Designing a minibinder against an archaeal ADP-ribose pyrophosphatase

The target is an ADP-ribose pyrophosphatase from Euryarchaeota, or possibly one domain of it. The site spans a helix, the acidic loop leading into it and a neighboring strand.

Target sequence: MEICSAGRLTVEKTEITLPDGKKKERVVVHPGGAVAILPVEGDDCYLIRQYRFAIDDYILEAPAGTIDEGEEPHETAYRELIEETGMRAETFVPKGWIYSSPGYTDERIWLYLARGLSPCSDYCMDDDEVIEVVRVPVADLAAMIADERIVDAKTICLICRCLQ

Starting binder, 88 residues: MSPRRRANRALAIRQLEEAIAILRELRGEGENFDKVRRGNVLARPVRGRLIVSVEYIDLDGDETILPTEGTLAEAIAATERRLAEVKQ

Here is the predicted structure of the unmutated complex.
């Protein structure tokens, strides 16, 4: 039973039957699927600094976005990388998917390693810069995760899957 | 080159050649289509251009997606360049 919707996000309250046979009400958020991309060039990767209204702060994240209707996840990865960084990539290597928070949402996030980066001339020439792109040495990532300069879960998982 | 990489190279060559053949068939049929998936090729028109994805297994055994944006002729050219790189 849907109790709220805004854009792609819906909130459902439903009665579920637990494995032991008991019935309980649970709320589930259905945000649709998403992708996250780790763009790598040589010894560097590229993250973004993004404002998150839910925490009222900027955090360092991998480029990411929601899957549009009719898109396969890799199509979303190609589009979102350009939209958020102004770069295109020659290759994308799928690195599987994760649940973001299965305690309250069914969201899946597909993960990609992107290589062969180049500027998208239309994006770089025509738009005011709205998103801060941050060049990070790959060698620094472990320390940044350990000392909580990177706290975004999908970004940490992506780094783990792409940079073993 | 290790035996595993040699086997992967042979597979990548076959997959890239298959993609080129598919792209040439699509080009012969005309570029006036909706989303098409045929073998290891996905082609989707977006505002007068095509986004084309070619899938193959690289020398390391990783699934790899080679996207291009433009025309089928440009997708063929990009795939032929990757094939040449793999053959070296």

All structures and outcomes here are computed rather than measured, with each change judged by how a prediction model rates the interface. Substituted residues always belong to the binder, and the residues they touch belong to the target. The current lead is the best design so far, beginning with the starting binder.

1. Problem: Glutamate 63 rests on target Pro94, and leucine 66 grazes Glu90 and Thr91. What follows from changing glutamate 63 to proline and leucine 66 to threonine? Solution: The design ranks higher and becomes the current lead. Both new residues keep the same partners, so the contacts do not explain the gain.

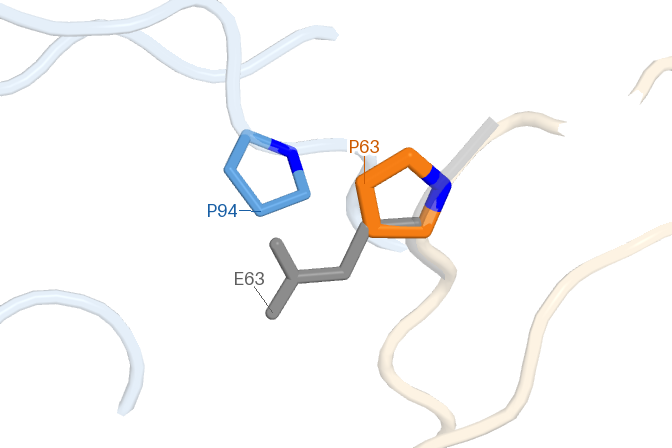
Glutamate 63 to proline beside target Pro94, with the old side chain gray, the new one orange and the target blue. Throughout, dashed lines are the polar contacts of just the one model drawn; only those that persist from model to model count as bonds in the text.

2. Problem: Leucine 42 lies against target Glu72 and Glu75, while arginine 82 brushes Glu90 and Thr91. How does the lead respond to leucine 42 to lysine and arginine 82 to asparagine? Solution: The modelled interaction gets much weaker, and the lead stands. Lys42 forms a salt bridge with Glu72 but leaves Glu75, and Asn82 has no steady partner. Binder Arg44 also loses contacts with target Gly70 and Glu75, which may outweigh the new charge pair.

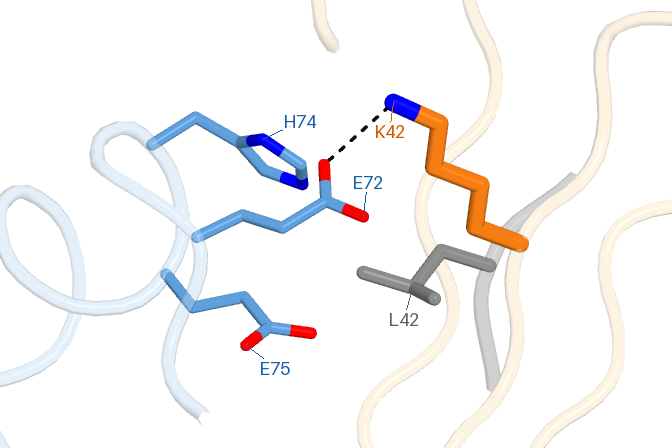
Leucine 42 to lysine, with target Glu72, His74 and Glu75.

3. Problem: Arginine 44 hydrogen-bonds to the target's Gly70 backbone and pairs with Glu75, and proline 67 sits against Tyr78 and Phe92. What do arginine 44 to asparagine and proline 67 to isoleucine do? Solution: The pair comes out ahead in the prediction and is carried forward. Asn44 hydrogen-bonds to both Gly70 and Glu75, while Ile67 adds contact with His74 and a backbone hydrogen bond to Glu90. Unlike proline, isoleucine has a backbone NH, so better strand pairing plausibly contributes.

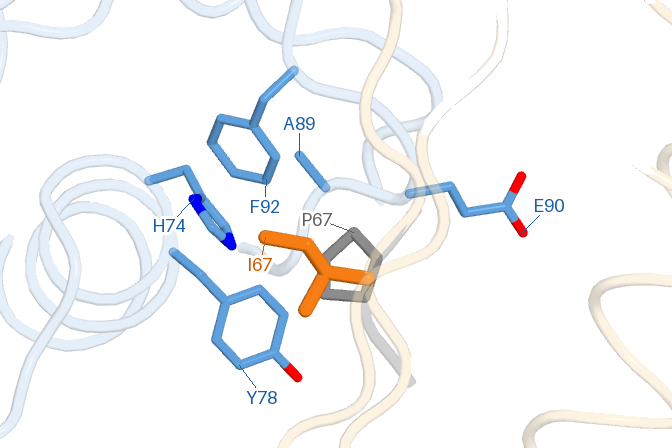
Proline 67 to isoleucine, with target His74, Tyr78, Glu90 and Phe92.

4. Problem: Arginine 47 pairs with target Asp68, isoleucine 65 touches His74 and Pro94, threonine 66 skims Glu90 and Thr91, and isoleucine 67 meets His74, Tyr78 and Phe92. What happens with arginine 47 to aspartate, isoleucine 65 to methionine, threonine 66 to lysine and isoleucine 67 to lysine? Solution: The design ranks far lower and is dropped. Asp47 loses the salt bridge, and Lys67 brings a charge among aromatic rings. Either could be costly.

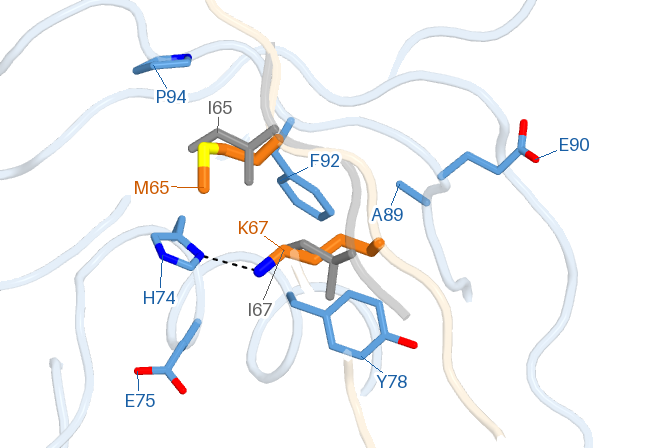
Isoleucine 67 to lysine and isoleucine 65 to methionine, with target His74, Tyr78, Phe92 and Pro94.

5. Problem: Lysine 35 forms a salt bridge with target Glu72, which leucine 42 only brushes. How do lysine 35 to arginine and leucine 42 to asparagine fare? Solution: The ranking hardly moves, so the lead stays. Arg35 pairs with Glu72 and Glu75, and Asn42 hydrogen-bonds to Glu72. Losses elsewhere, including binder Arg47's bridge to Asp68, may offset these gains.

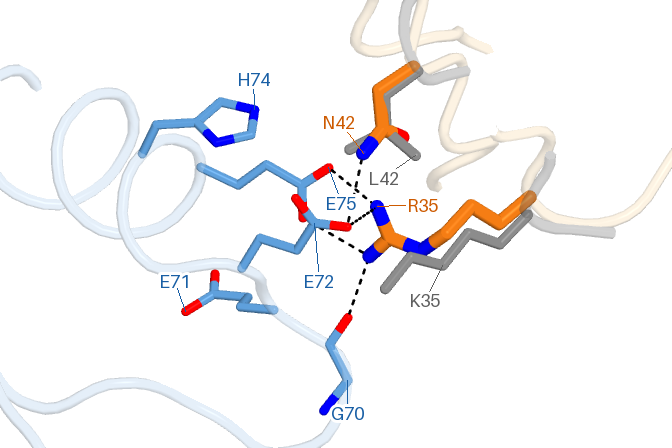
Lysine 35 to arginine and leucine 42 to asparagine, with target Gly70, Glu72 and Glu75.

6. Problem: Arginine 47 pairs with target Asp68, serine 53 hydrogen-bonds to His74, arginine 49 grazes Asp122, and threonine 66 skims Glu90 and Thr91. What comes of arginine 47 to aspartate, arginine 49 to histidine, serine 53 to asparagine and threonine 66 to asparagine? Solution: The set is computed to be strongly unfavorable and is discarded. Asp47 and His49 have no steady partners, and Asn53 keeps the His74 bond without the packing. An acid at 47 probably suits the acidic loop poorly, though this round cannot isolate that.

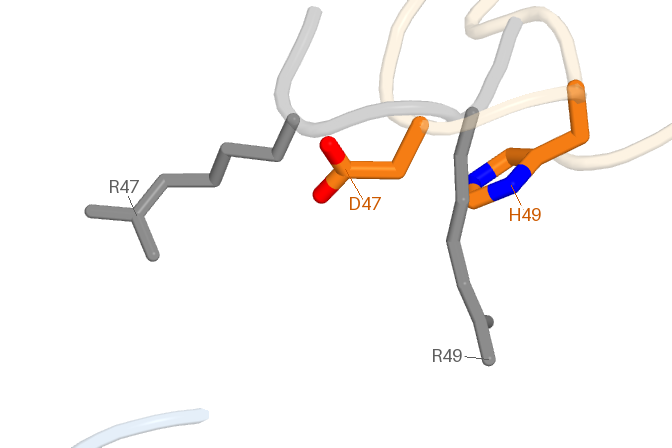
Arginine 47 to aspartate and arginine 49 to histidine, with the old binder laid onto the new pose and no target residue near enough to draw.

7. Problem: Lysine 35 pairs with target Glu72, and isoleucine 67 lies among His74, Tyr78 and Phe92. Where do lysine 35 to valine and isoleucine 67 to tryptophan leave the design? Solution: It falls far behind in the prediction, and neither is kept. Val35 loses the salt bridge. Trp67 reaches Glu75 while binder Asn44 loses its bonds to Gly70 and Glu75, suggesting that the large ring disturbs the fit.

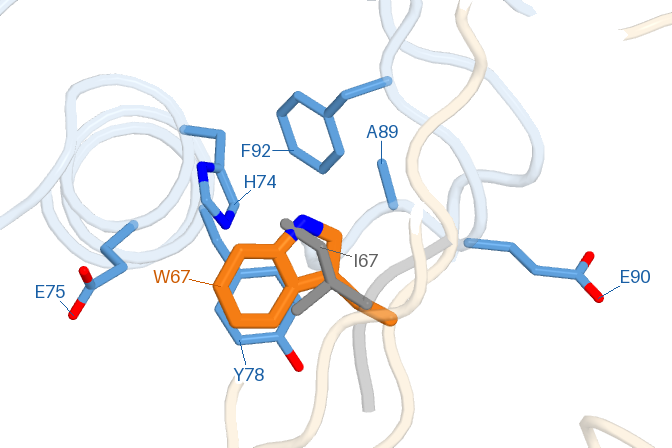
Isoleucine 67 to tryptophan, with target His74, Glu75, Tyr78 and Phe92.

8. Problem: Glutamate 29 has no steady target contact, and leucine 42 lightly touches Glu72, His74 and Glu75. What is the effect of glutamate 29 to glutamine and leucine 42 to isoleucine? Solution: The design ranks about level with the current lead, which remains. Ile42 settles against Glu72, and binder Arg37 gains a bridge to it, but these changes seem too peripheral to matter.

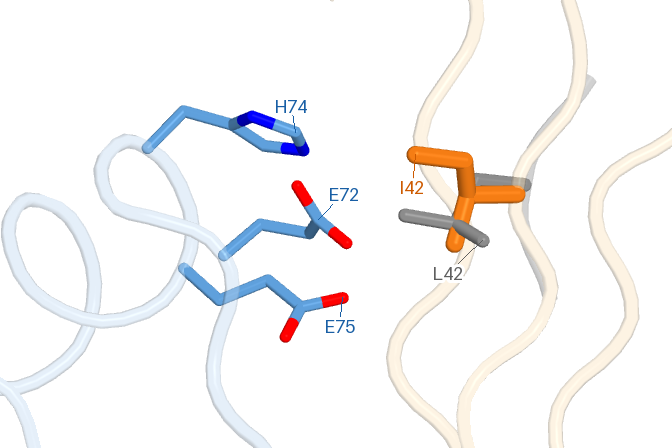
Leucine 42 to isoleucine, with target Glu72, His74 and Glu75.

9. Problem: Lysine 35 pairs with target Glu72, isoleucine 51 touches Tyr78, and isoleucines 65 and 67 both meet His74. What about lysine 35 to tyrosine, isoleucine 51 to leucine, isoleucine 65 to leucine and isoleucine 67 to methionine? Solution: The modelled interaction gets weaker, leaving the lead unchanged. The nonpolar contacts persist, but Tyr35 offers Glu72 only a hydrogen bond, and binder Arg47 loses its bridge to Asp68. Lost charge pairing may be responsible, or the removal of strand-favoring isoleucines.

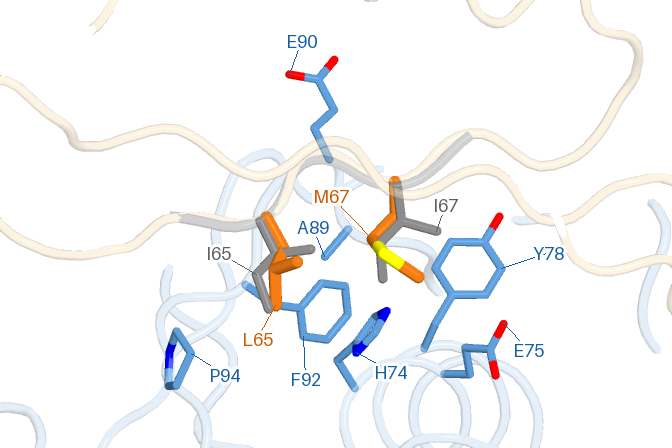
Isoleucine 67 to methionine and isoleucine 65 to leucine, with target His74, Tyr78, Phe92 and Pro94.

10. Problem: Valine 46 just reaches target Gly70 and Glu71, and proline 63 now only skims Phe92 through Pro94. How do valine 46 to isoleucine and proline 63 to glutamate compare with the lead? Solution: The prediction is essentially unchanged, and neither is adopted. Ile46 leans on Glu75 and Glu63 on Pro94. Proline at 63 appears dispensable in this setting.

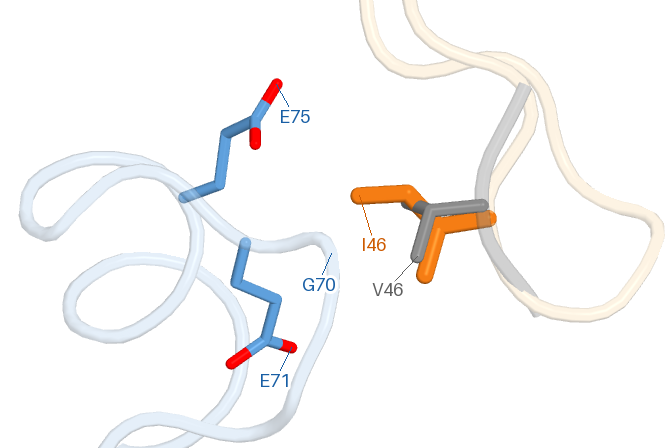
Valine 46 to isoleucine, with target Gly70, Glu71 and Glu75.

11. Problem: Asparagine 44 bonds to target Gly70 and Glu75, threonine 64 touches Thr91, isoleucine 65 pairs with Phe92's backbone, and glutamate 69 hydrogen-bonds to Tyr78. What results from asparagine 44 to tyrosine, threonine 64 to valine, isoleucine 65 to valine and glutamate 69 to lysine? Solution: This design ranks far lower and is set aside. The prediction cannot place the binder reliably, so there are no contacts to explain the loss.

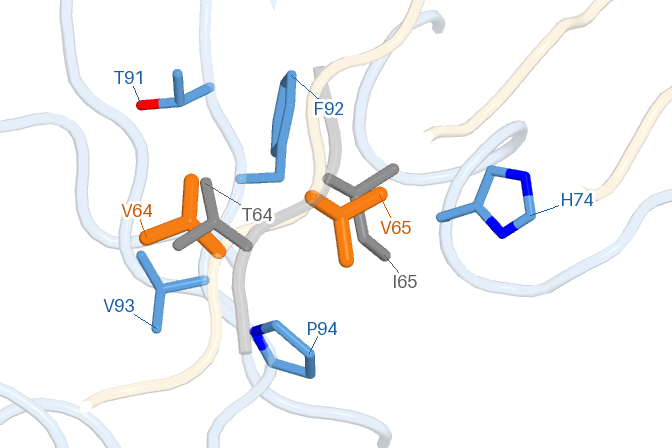
Isoleucine 65 to valine and threonine 64 to valine, with target His74 and Thr91 through Pro94.

12. Problem: Arginine 9 has no steady partner, valine 46 grazes target Gly70 and Glu71, threonine 66 skims Glu90 and Thr91, and arginine 82 now pairs with Glu90. What do arginine 9 to glutamine, valine 46 to isoleucine, threonine 66 to leucine and arginine 82 to methionine do? Solution: They are computed to be favorable, and all enter the current lead. Ile46 rests on Glu75, Leu66 and Met82 lie against Glu90, and binder Thr64 gains Val93, while Gln9 remains without a partner. Added packing may explain the gain, since glutamate's carbon stem can accept nonpolar neighbors.

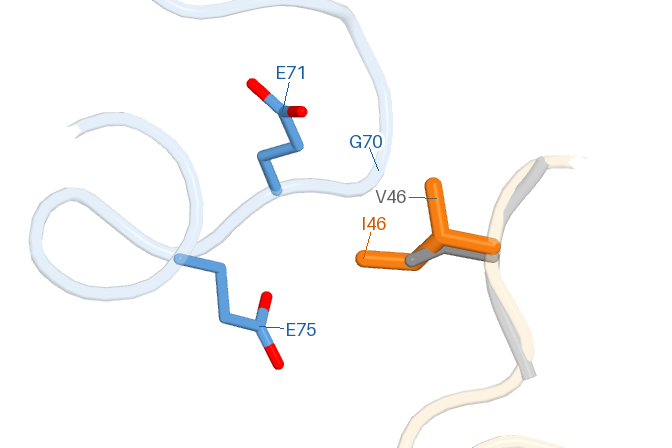
Valine 46 to isoleucine beside target Gly70, Glu71 and Glu75.

13. Problem: Asparagine 44 bonds to target Gly70 and Glu75, and arginine 47 now pairs with both Asp68 and Glu71. How do asparagine 44 to serine and arginine 47 to phenylalanine fare? Solution: They come out behind in the prediction and are not retained. Ser44 holds only Glu75, and Phe47 lies against target Arg79, Ile82, Glu83 and Tyr123. That packing apparently cannot replace the lost polar contacts.

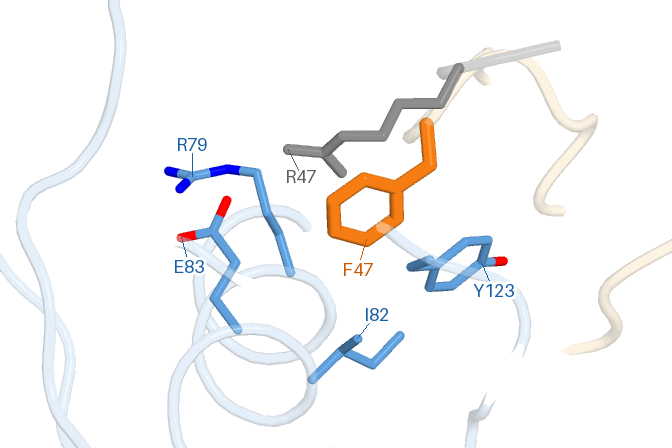
Arginine 47 to phenylalanine near target Arg79, Ile82, Glu83 and Tyr123, with the old binder laid onto the new pose.

14. Problem: Serine 53 hydrogen-bonds to target His74, and isoleucine 65 touches His74 and Pro94. What follows from serine 53 to isoleucine and isoleucine 65 to valine? Solution: The modelled interaction weakens sharply, so the lead holds. Ile53 touches His74 and Glu75 without the hydrogen bond, and Val65 trades Pro94 for Phe92. Both the bulk at 53 and the shorter reach at 65 may contribute.

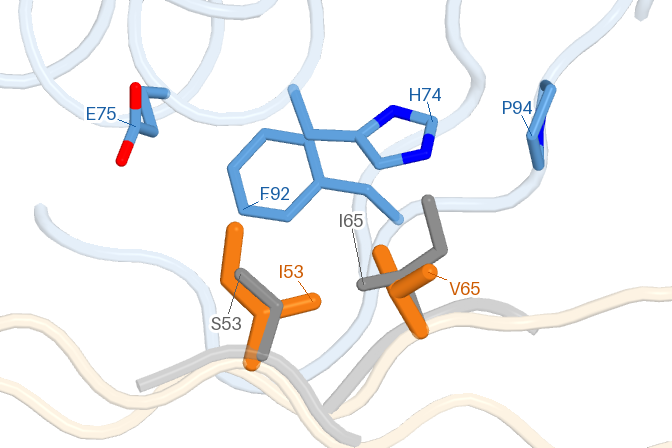
Isoleucine 65 to valine and serine 53 to isoleucine, with target His74, Glu75, Phe92 and Pro94.

15. Problem: Arginine 49 grazes target Asp122, and aspartate 62 brushes Val93. What happens with arginine 49 to lysine and aspartate 62 to isoleucine? Solution: The result is roughly a tie, and the lead stays. Ile62 settles on Val93, but Lys49 has no steady partner and binder Ile46 leaves Glu75. These small shifts may cancel.

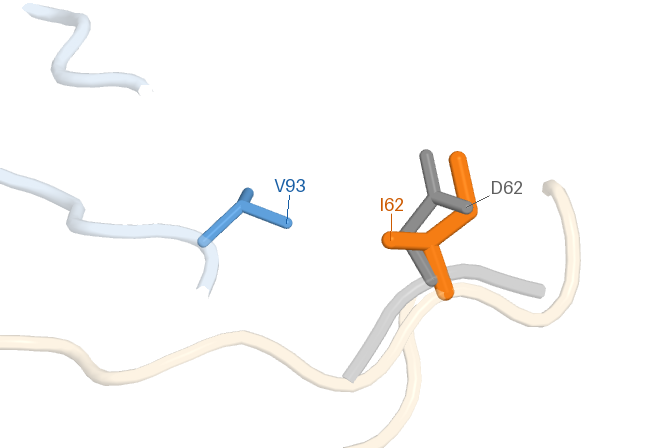
Aspartate 62 to isoleucine, with target Val93.

16. Problem: Serine 53 bonds to target His74, and threonine 64 lies against Thr91 and Val93. Where do serine 53 to leucine and threonine 64 to methionine place the design? Solution: It ranks far below the current lead and is dropped. Met64 keeps both partners, whereas Leu53 loses the hydrogen bond and binder Asn44 lets go of Gly70. Position 53 seems the likelier cause.

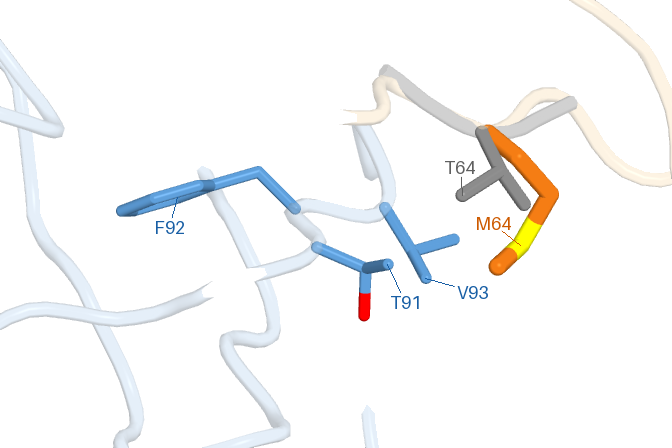
Threonine 64 to methionine, with target Thr91, Phe92 and Val93.

17. Problem: Leucine 42 brushes target Glu72, isoleucine 46 touches Glu75, arginine 47 pairs with Asp68 and Glu71, and isoleucine 67 meets His74, Tyr78 and Phe92. What comes of leucine 42 to alanine, isoleucine 46 to threonine, arginine 47 to lysine and isoleucine 67 to alanine? Solution: The set is computed to be highly unfavorable, and none is kept. Ala42 and Thr46 lack steady contacts, Lys47 misses Glu71, and Ala67 no longer reaches His74. The smaller side chains probably leave the interface underfilled.

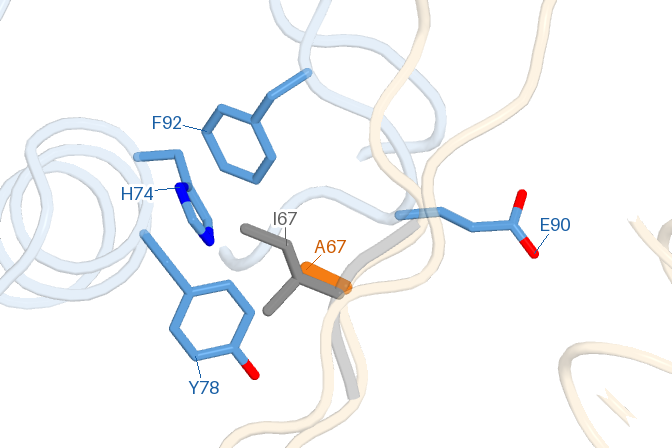
Isoleucine 67 to alanine, with target His74, Tyr78, Glu90 and Phe92.

The best design is the lead from round 12, which ranks far above the start and has a confidently predicted interface. It carries Gln9, Asn44, Ile46, Pro63, Ile67 and Met82, with position 66 back at its original leucine.

Final binder: MSPRRRANQALAIRQLEEAIAILRELRGEGENFDKVRRGNVLANPIRGRLIVSVEYIDLDGDPTILITEGTLAEAIAATERMLAEVKQ

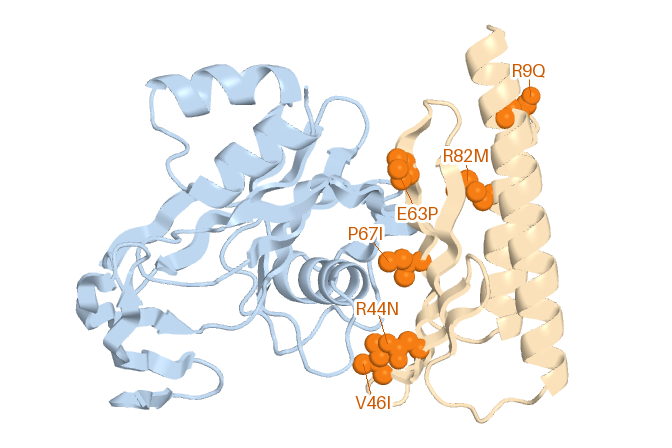
The final complex, with the target pale blue, the binder pale orange and side chains that differ from the start as orange spheres.

The predictions favor a binder strand whose positions 65 and 67 pair with the backbone of target Phe92 and Glu90. Isoleucine suits both, together covering target His74, Tyr78, Phe92 and Pro94. Around them, the best design places Thr64 against target Thr91 and Val93, Leu66 and Met82 against target Glu90, and Glu69 in a hydrogen bond with target Tyr78.

Toward the helix and acidic loop, the predictions favor a small hydrogen-bonding serine at binder position 53 for target His74, and asparagine at 44 for Gly70 and Glu75. They also favor positive charges at 35 for Glu72 and at 47, preferably arginine, for Asp68 and Glu71. Binder positions 29, 62 and 63 appear tolerant.

Designs rank lower when they enlarge binder Ser53, remove the positive charge at 35 or 47, or replace the isoleucine at 65 or 67. These are the changes to avoid, though each is tested only alongside other substitutions, so its individual cost remains an inference.